Mutating a helical minibinder against a bacterial chemotaxis protein

The starting design is a 67-residue minibinder that rests its first two helices against a bacterial chemotaxis protein, while its third helix makes no lasting contact.

Target sequence: MYSILIADDSWLQRQLISNVLKGNGYELIEAKNGRDAVDRILKEKPDCMILDLLMPDMDGLAVLRFLKEKGLSIPVIVLSADIQNTTRIQCFELGVVDFLNKPAQNDELLKAVQKALQI

Starting binder sequence: SKEELKKEVLRDFEELVNSYGSRAVEFYKEQYPVIFEILREKGLSESQLNDIKEFFELIVKRAEEEQ

Folding the sequences together gives this model.
Amino acid sequence: MYSILIADDSWLQRQLISNVLKGNGYELIEAKNGRDAVDRILKEKPDCMILDLLMPDMDGLAVLRFLKEKGLSIPVIVLSADIQNTTRIQCFELGVVDFLNKPAQNDELLKAVQKALQI
Amino acid sequence: SKEELKKEVLRDFEELVNSYGSRAVEFYKEQYPVIFEILREKGLSESQLNDIKEFFELIVKRAEEEQ
């Protein structure tokens, strides 16, 4: 069974994503901000992460930089309202597996997770 | 608390609609049954659920009028 970390400061968004993924047999771990996401990655070692960029305090780009600096190779899917090409490029330079625009359709989300997990 | 969860849900929904505009309106209208099922499972009262429903409809109407 694969575990997926959902890092997003919106409770509602985390529940909607969790509902789709639970229905497809994944175990879900939630983080409500970037610091929480870092703590969860270190403690629970999720198989991949769905990451919102726009979080208070420690934003998603800071989380990605942390992963790169620590040499952590967890697959990351960014799910963001920011559609700027520069942001997308930054994410891929930091090693992100996929970049999805919010709101993601259920099938887009599932495909991105399958790709990140190589299944 | 349930009242705090209600307030958080109202804020989250408004922020999501404001961020995504017309894309959010269509997507979240499709998600209403799922959203309310989740909220019931969290133990919100029918009064709290109705408050949320009325607010969701107000925010959607405003977003549609701004199109």
């Amino acid at each position: 069974m694969y575990s997926i970390l959902i890092a997003d400061d919106s409770w509602l968004q985390r529940q909607l994503i969790s509902n789709v993924l639970k229905g497809n047999g994944y175990e879900l771990i939630e983080a409500k901000n970037g610091r929480d996401a870092v703590d969860r990655i270190l403690k629970e070692k999720p198989d991949c992460m769905i990451l919102d960029l726009l979080m208070p305090d420690m934003d998603g780009l800071a989380v990605l930089r942390f992963l790169k600096e620590k040499g952590l190779s967890i697959p990351v899917i960014v799910l963001s309202a920011d559609i700027q090409n520069t942001t997308r490029i930054q994410c891929f330079e930091l090693g992100v597996v996929d970049f999805l625009n919010k709101p993601a359709q259920n099938d887009e989300l599932l495909k991105a997770v399958q790709k990140a997990l190589q299944i | 608390s349930k009242e705090e969860l209600k307030k958080e849900v109202l804020r989250d929904f408004e922020e999501l609609v404001n961020s995504y505009g017309s894309r959010a309106v269509e997507f979240y209208k499709e998600q209403y049954p799922v959203i309310f099922e989740i909220l019931r499972e969290k133990g919100l009262s029918e009064s709290q659920l109705n408050d949320i429903k009325e607010f969701f409809e107000l925010i959607v109407k405003r977003a549609e009028e701004e199109q």

Binder residues Leu5, Glu8, Val9, Leu39 and Lys42 surround target Trp11, and binder Phe13, Leu16 and Ile35 meet target Leu12. Binder Asp12 hydrogen-bonds to the backbone of both target residues. Further along the target helix, binder Tyr28, Val34 and Ile38 cover a stretch from Gln13 to Asn19, while binder Tyr20 and Phe27 reach the target loops around Ala81, Lys102 and Pro103.

All structures and effects on binding described here are computational predictions, with no experimental measurement behind them. Every mutation is in the binder, and each variant is built on and compared with the running best, initially the starting design.

1. Phe13→His with Arg23→Lys ranks far worse. Phe13 lies against target Leu12, which the smaller, more polar histidine only grazes, and binder Leu16 loses that leucine too. Lys23 gives up the arginine's faint contact with target residues 101–103. Poorer burial of target Leu12 is a plausible cause, although the mutations are not separated here.

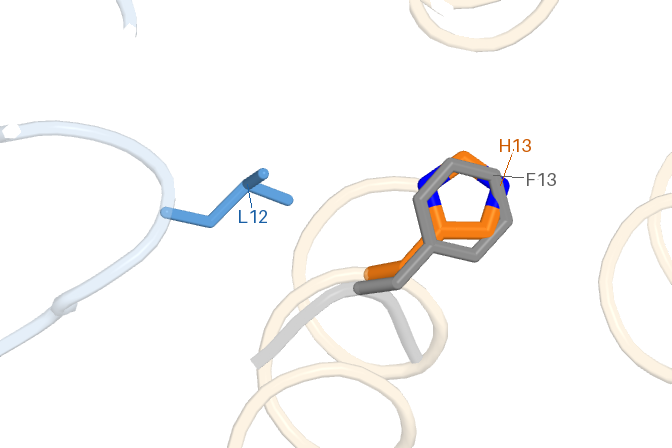
Phe13→His beside target Leu12, with the old side chain in gray, the new one in orange and target residues in blue. Dashes in these pictures mark polar contacts in a single prediction; some don't hold up in repeat predictions, and the text doesn't count them.

2. Phe27→His with Ile38→Val is predicted to be neutral. His27 keeps the contact with target Pro103, adds Gln105 and hydrogen-bonds to the Ala104 backbone. Val38 meets target Trp11 instead of Gln15 and Asn19, while binder Tyr28 loses its hydrogen bond to target Gln13. Gains and losses may cancel, and the pair is not kept.

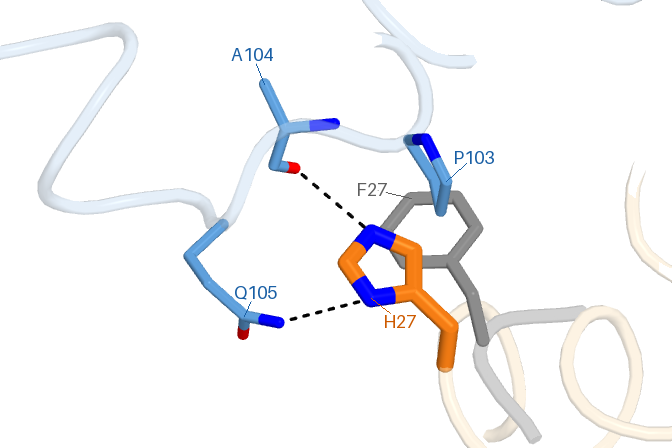
Phe27→His with target Pro103, Ala104 and Gln105.

3. Val34→Thr is predicted to be harmless, but brings no gain and is not retained. Threonine has nearly the shape of valine and sits against target Asn19 in the same way, and this polar neighbour presumably tolerates a hydroxyl group.

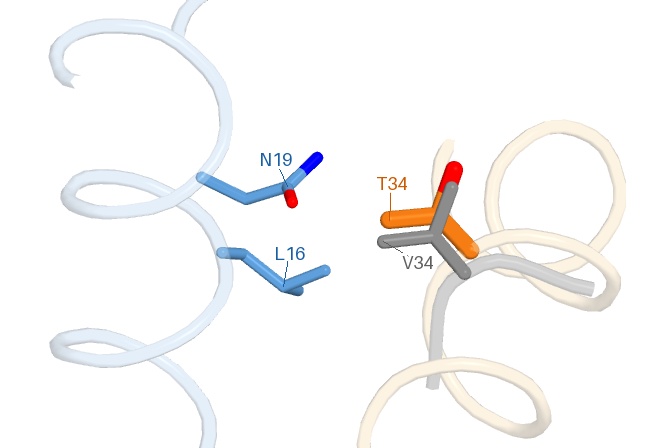
Val34→Thr with target Leu16 and Asn19.

4. Phe13→Ala underperforms by a wide margin in silico. The methyl group scarcely reaches target Leu12, and binder Leu16 and Glu8 lose touch with target Leu12 and Trp11, respectively. Binder Tyr28 picks up the leucine, but apparently cannot replace the hydrophobic bulk of the missing ring.

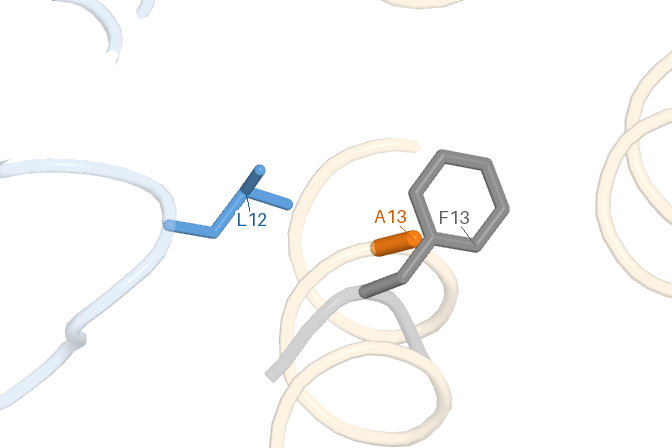
Phe13→Ala beside target Leu12.

5. Asn18→Asp with Arg23→Lys ranks about the same, leaving the running best unchanged. Position 18 stays clear of the target, and Lys23 brushes target Pro103 where arginine brushed residues 101–103. This tolerance suggests that His13 was the main liability in variant 1.

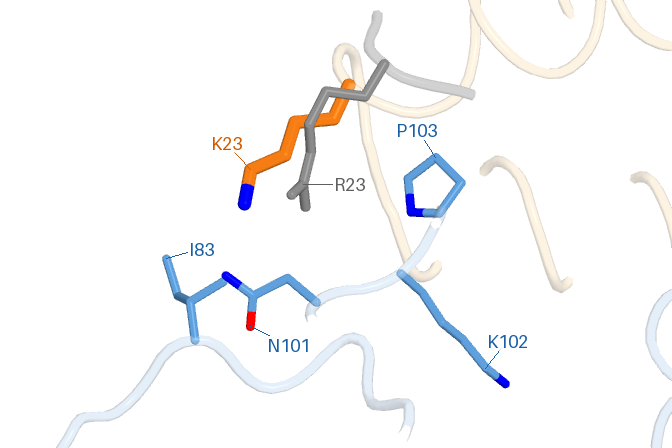
Arg23→Lys with target Ile83, Asn101, Lys102 and Pro103.

6. Tyr20→Leu is predicted to be beneficial and becomes the running best. Tyrosine, on helix 1, contacts target Ala81, Lys102 and Pro103 and hydrogen-bonds to Lys102. Leucine retains only the nonpolar contact with Ala81 and Lys102. The lost contacts do not explain a gain, but a compact aliphatic side chain may fit better between alanine and the hydrocarbon part of lysine.

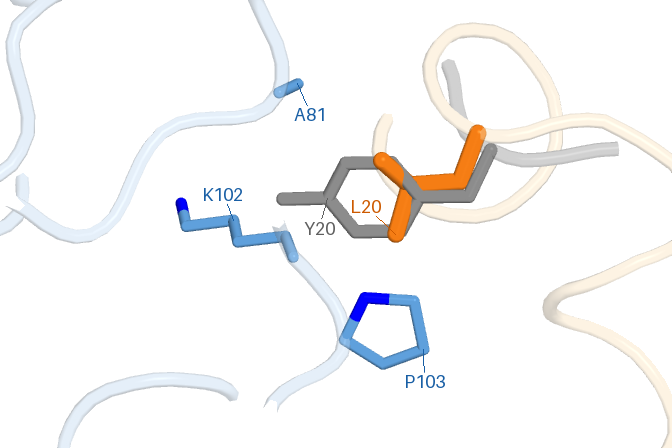
Tyr20→Leu with target Ala81, Lys102 and Pro103.

7. Phe13→Ala, now alongside Leu20, is predicted to be strongly deleterious. Contact with target Leu12 again becomes marginal, and binder Tyr28 shifts to that residue, leaving target Gln13 and Leu16. The need for the ring thus appears to hold in both backgrounds.

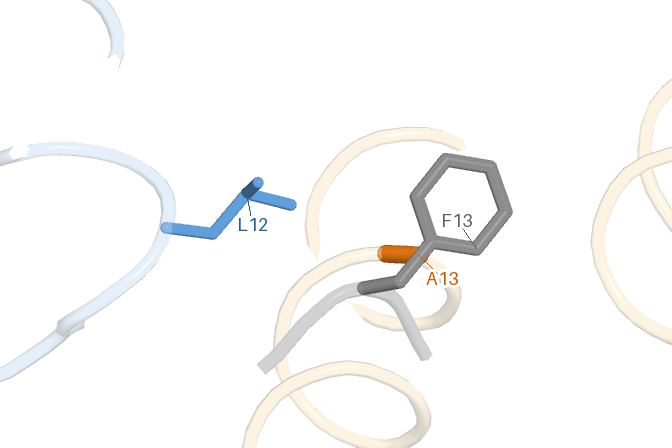
Phe13→Ala in the Leu20 background, beside target Leu12.

8. Arg23→Lys with Phe56→Leu outperforms the running best in silico and replaces it. Arg23 only skims target Ile83, and neither Lys23 nor position 56, on helix 3, holds a contact with the target. Elsewhere, binder Gln31 gains target Leu16 and binder Ile35 gains Trp11 and Gln15, while the bond from binder Tyr28 to target Gln13 and the contact of binder Ile38 with Gln15 disappear. The pair may act indirectly by reseating helix 2, and neither mutation can be credited alone.

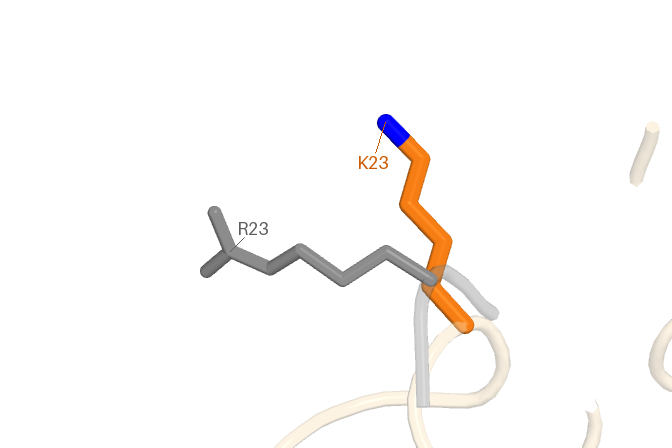
Arg23→Lys, with the previous binder superposed on the new pose and no target residue near enough to show.

9. Glu8→Gln with Ala63→Glu ranks far below the running best. Glu8 lies against target Trp11, whereas glutamine hardly reaches it, and position 63 remains away from the target. Binder Phe27 also loses target Ala104 and Gln105, and binder Tyr28 loses Pro103. Loosening at both ends of the site may account for the drop, whichever mutation causes it.

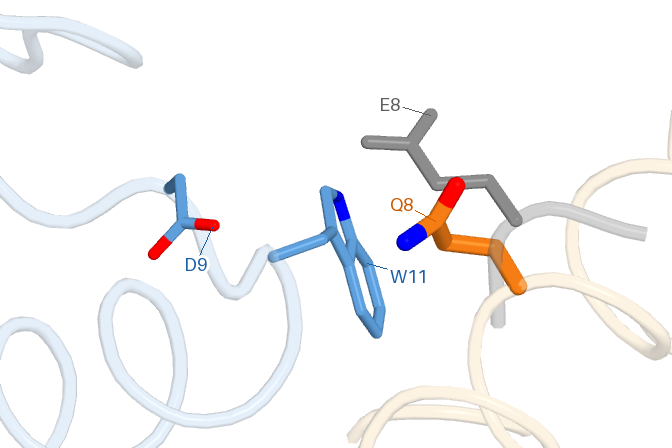
Glu8→Gln with target Asp9 and Trp11.

10. Val9→Thr with Leu39→Tyr is predicted to be very harmful. Both original side chains line the hollow holding target Trp11, and the variant yields no reliable bound structure from which to read new contacts. Added polarity and bulk could spoil this hydrophobic lining, but that remains conjecture.

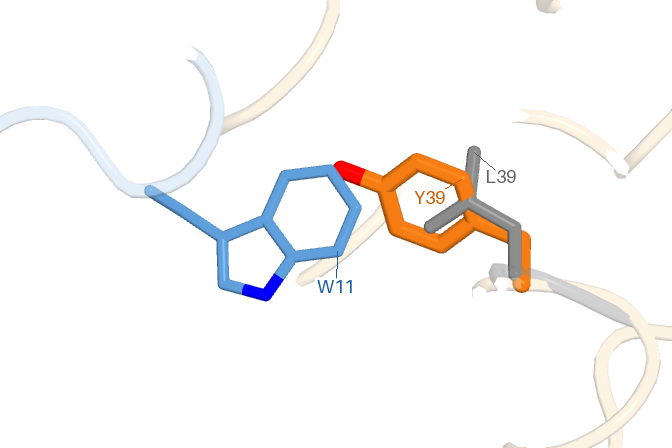
Leu39→Tyr near target Trp11, with the variant superposed on the earlier design's pose.

11. Tyr28→Leu ranks much worse. Tyrosine spans target Leu16 and Pro103, linking helix and loop, while leucine holds neither. Binder Phe27 moves to target Leu16 and away from Ala104 and Gln105, and binder Ile35 loses target Trp11. Leucine is probably too short to bridge the two surfaces.

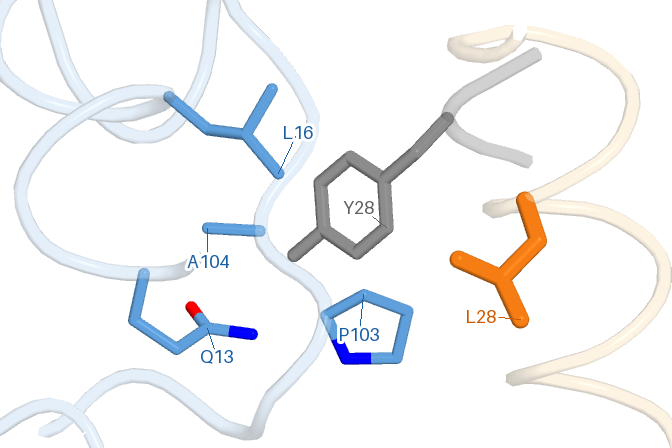
Tyr28→Leu with target Gln13, Leu16, Pro103 and Ala104.

12. Glu30→Gln with Glu57→Asn underperforms severely in silico. Neither position, on helices 2 and 3 respectively, engages the target before or after, so the contacts offer no explanation. Removing two negative charges might alter the binder's helices or its electrostatics.

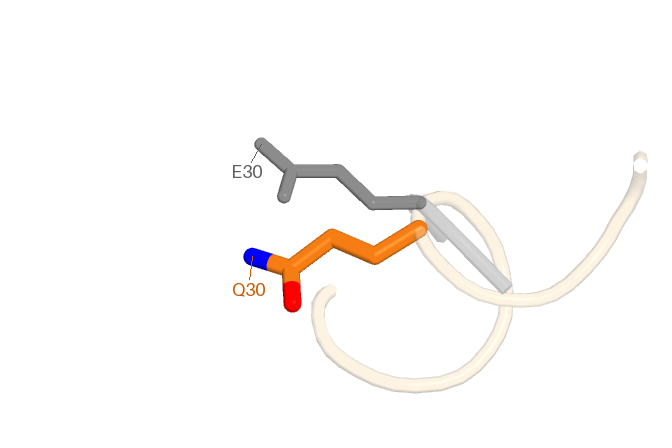
Glu30→Gln, with the previous binder superposed on the new pose and no target residue close enough to show.

13. Asn18→Asp with Lys42→Glu is predicted to be highly deleterious. Asp18 remains off the interface and Glu42 still touches target Trp11, but binder Phe27 and Tyr28 lose contacts along target residues 103–105. Since Asp18 was tolerated in variant 5, the charge reversal is the likelier cause. Lysine can offer an indole ring both a long hydrocarbon chain and a positive charge, which glutamate cannot match.

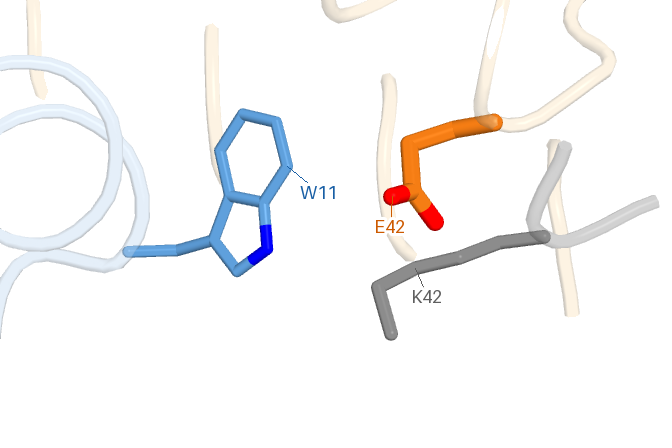
Lys42→Glu beside target Trp11.

14. Glu8→Asp with Leu39→Met ranks far worse. Methionine preserves the contact with target Trp11, but the shorter aspartate loses it. Binder Leu20 also slips from target Ala81, and binder Phe27 from Ala104 and Gln105. As in variant 9, the drop accompanies weaker contact at position 8, though neither variant isolates that change.

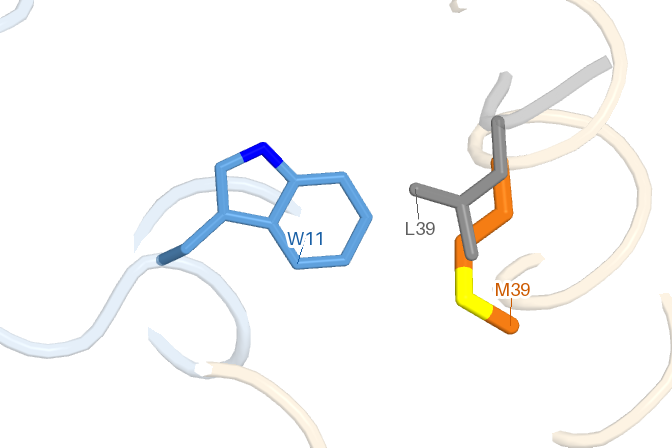
Leu39→Met beside target Trp11.

15. Phe13→Tyr is predicted to be very harmful. The ring still rests against target Leu12, so lost contact does not explain the result. The added hydroxyl may be crowded or buried without a partner. Together with histidine and alanine, this suggests a site that needs a large and wholly nonpolar side chain.

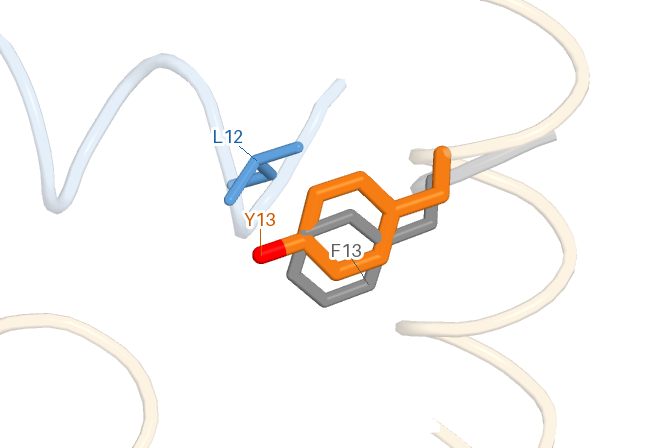
Tyr13 in place of Phe13, beside target Leu12.

16. Tyr28→Phe with Lys42→Asp underperforms greatly in silico. The binder adopts a different pose, in which position 28 has left target Leu16 and Pro103 and position 42 has left Trp11. The missing hydroxyl, the short acidic side chain or both could be responsible.

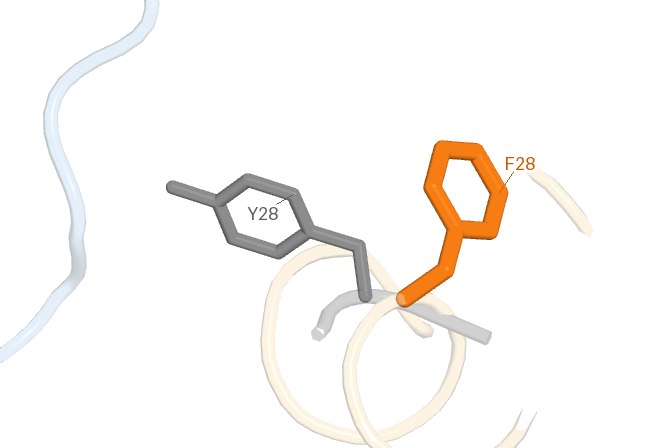
Tyr28→Phe, with the previous binder superposed on the new pose and no target residue within drawing range.

The overall best design is variant 8, which carries Tyr20→Leu, Arg23→Lys and Phe56→Leu. It ranks far better than the starting design, and its interface is predicted with confidence.

Final binder sequence: SKEELKKEVLRDFEELVNSLGSKAVEFYKEQYPVIFEILREKGLSESQLNDIKEFLELIVKRAEEEQ

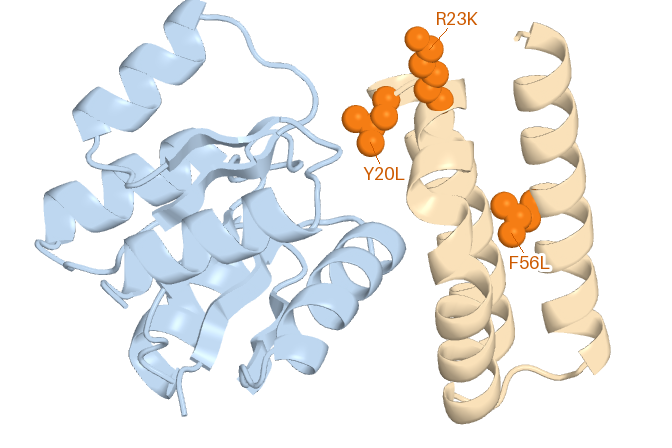
The final complex, with the target in pale blue, the binder in pale orange and the side chains that differ from the start as orange spheres.

The predictions favor a binder that encloses target Trp11 and Leu12. Around the tryptophan, the best design places aliphatic Leu5, Val9, Ile35, Ile38 and Leu39, together with the long side chains of Glu8 and Lys42. Against the leucine, the predictions favor phenylalanine at binder position 13. Binder Asp12 hydrogen-bonds to the target backbone here and binder Gln31 to target Asn19, although neither was mutated. Toward the loops, they favor leucine over tyrosine at binder position 20, against target Ala81 and Lys102, and tyrosine at 28 to bridge target Leu16 and Pro103. Binder Phe27 covers target residues 103–105, and some polarity appears tolerable there and at position 34.

The clearest changes to avoid are smaller or more polar residues at binder position 13 and leucine at 28. Paired mutations also argue, less directly, against an acid at 42, replacement of Glu8, added polarity or bulk at 9 and 39, and the joint loss of Glu30 and Glu57.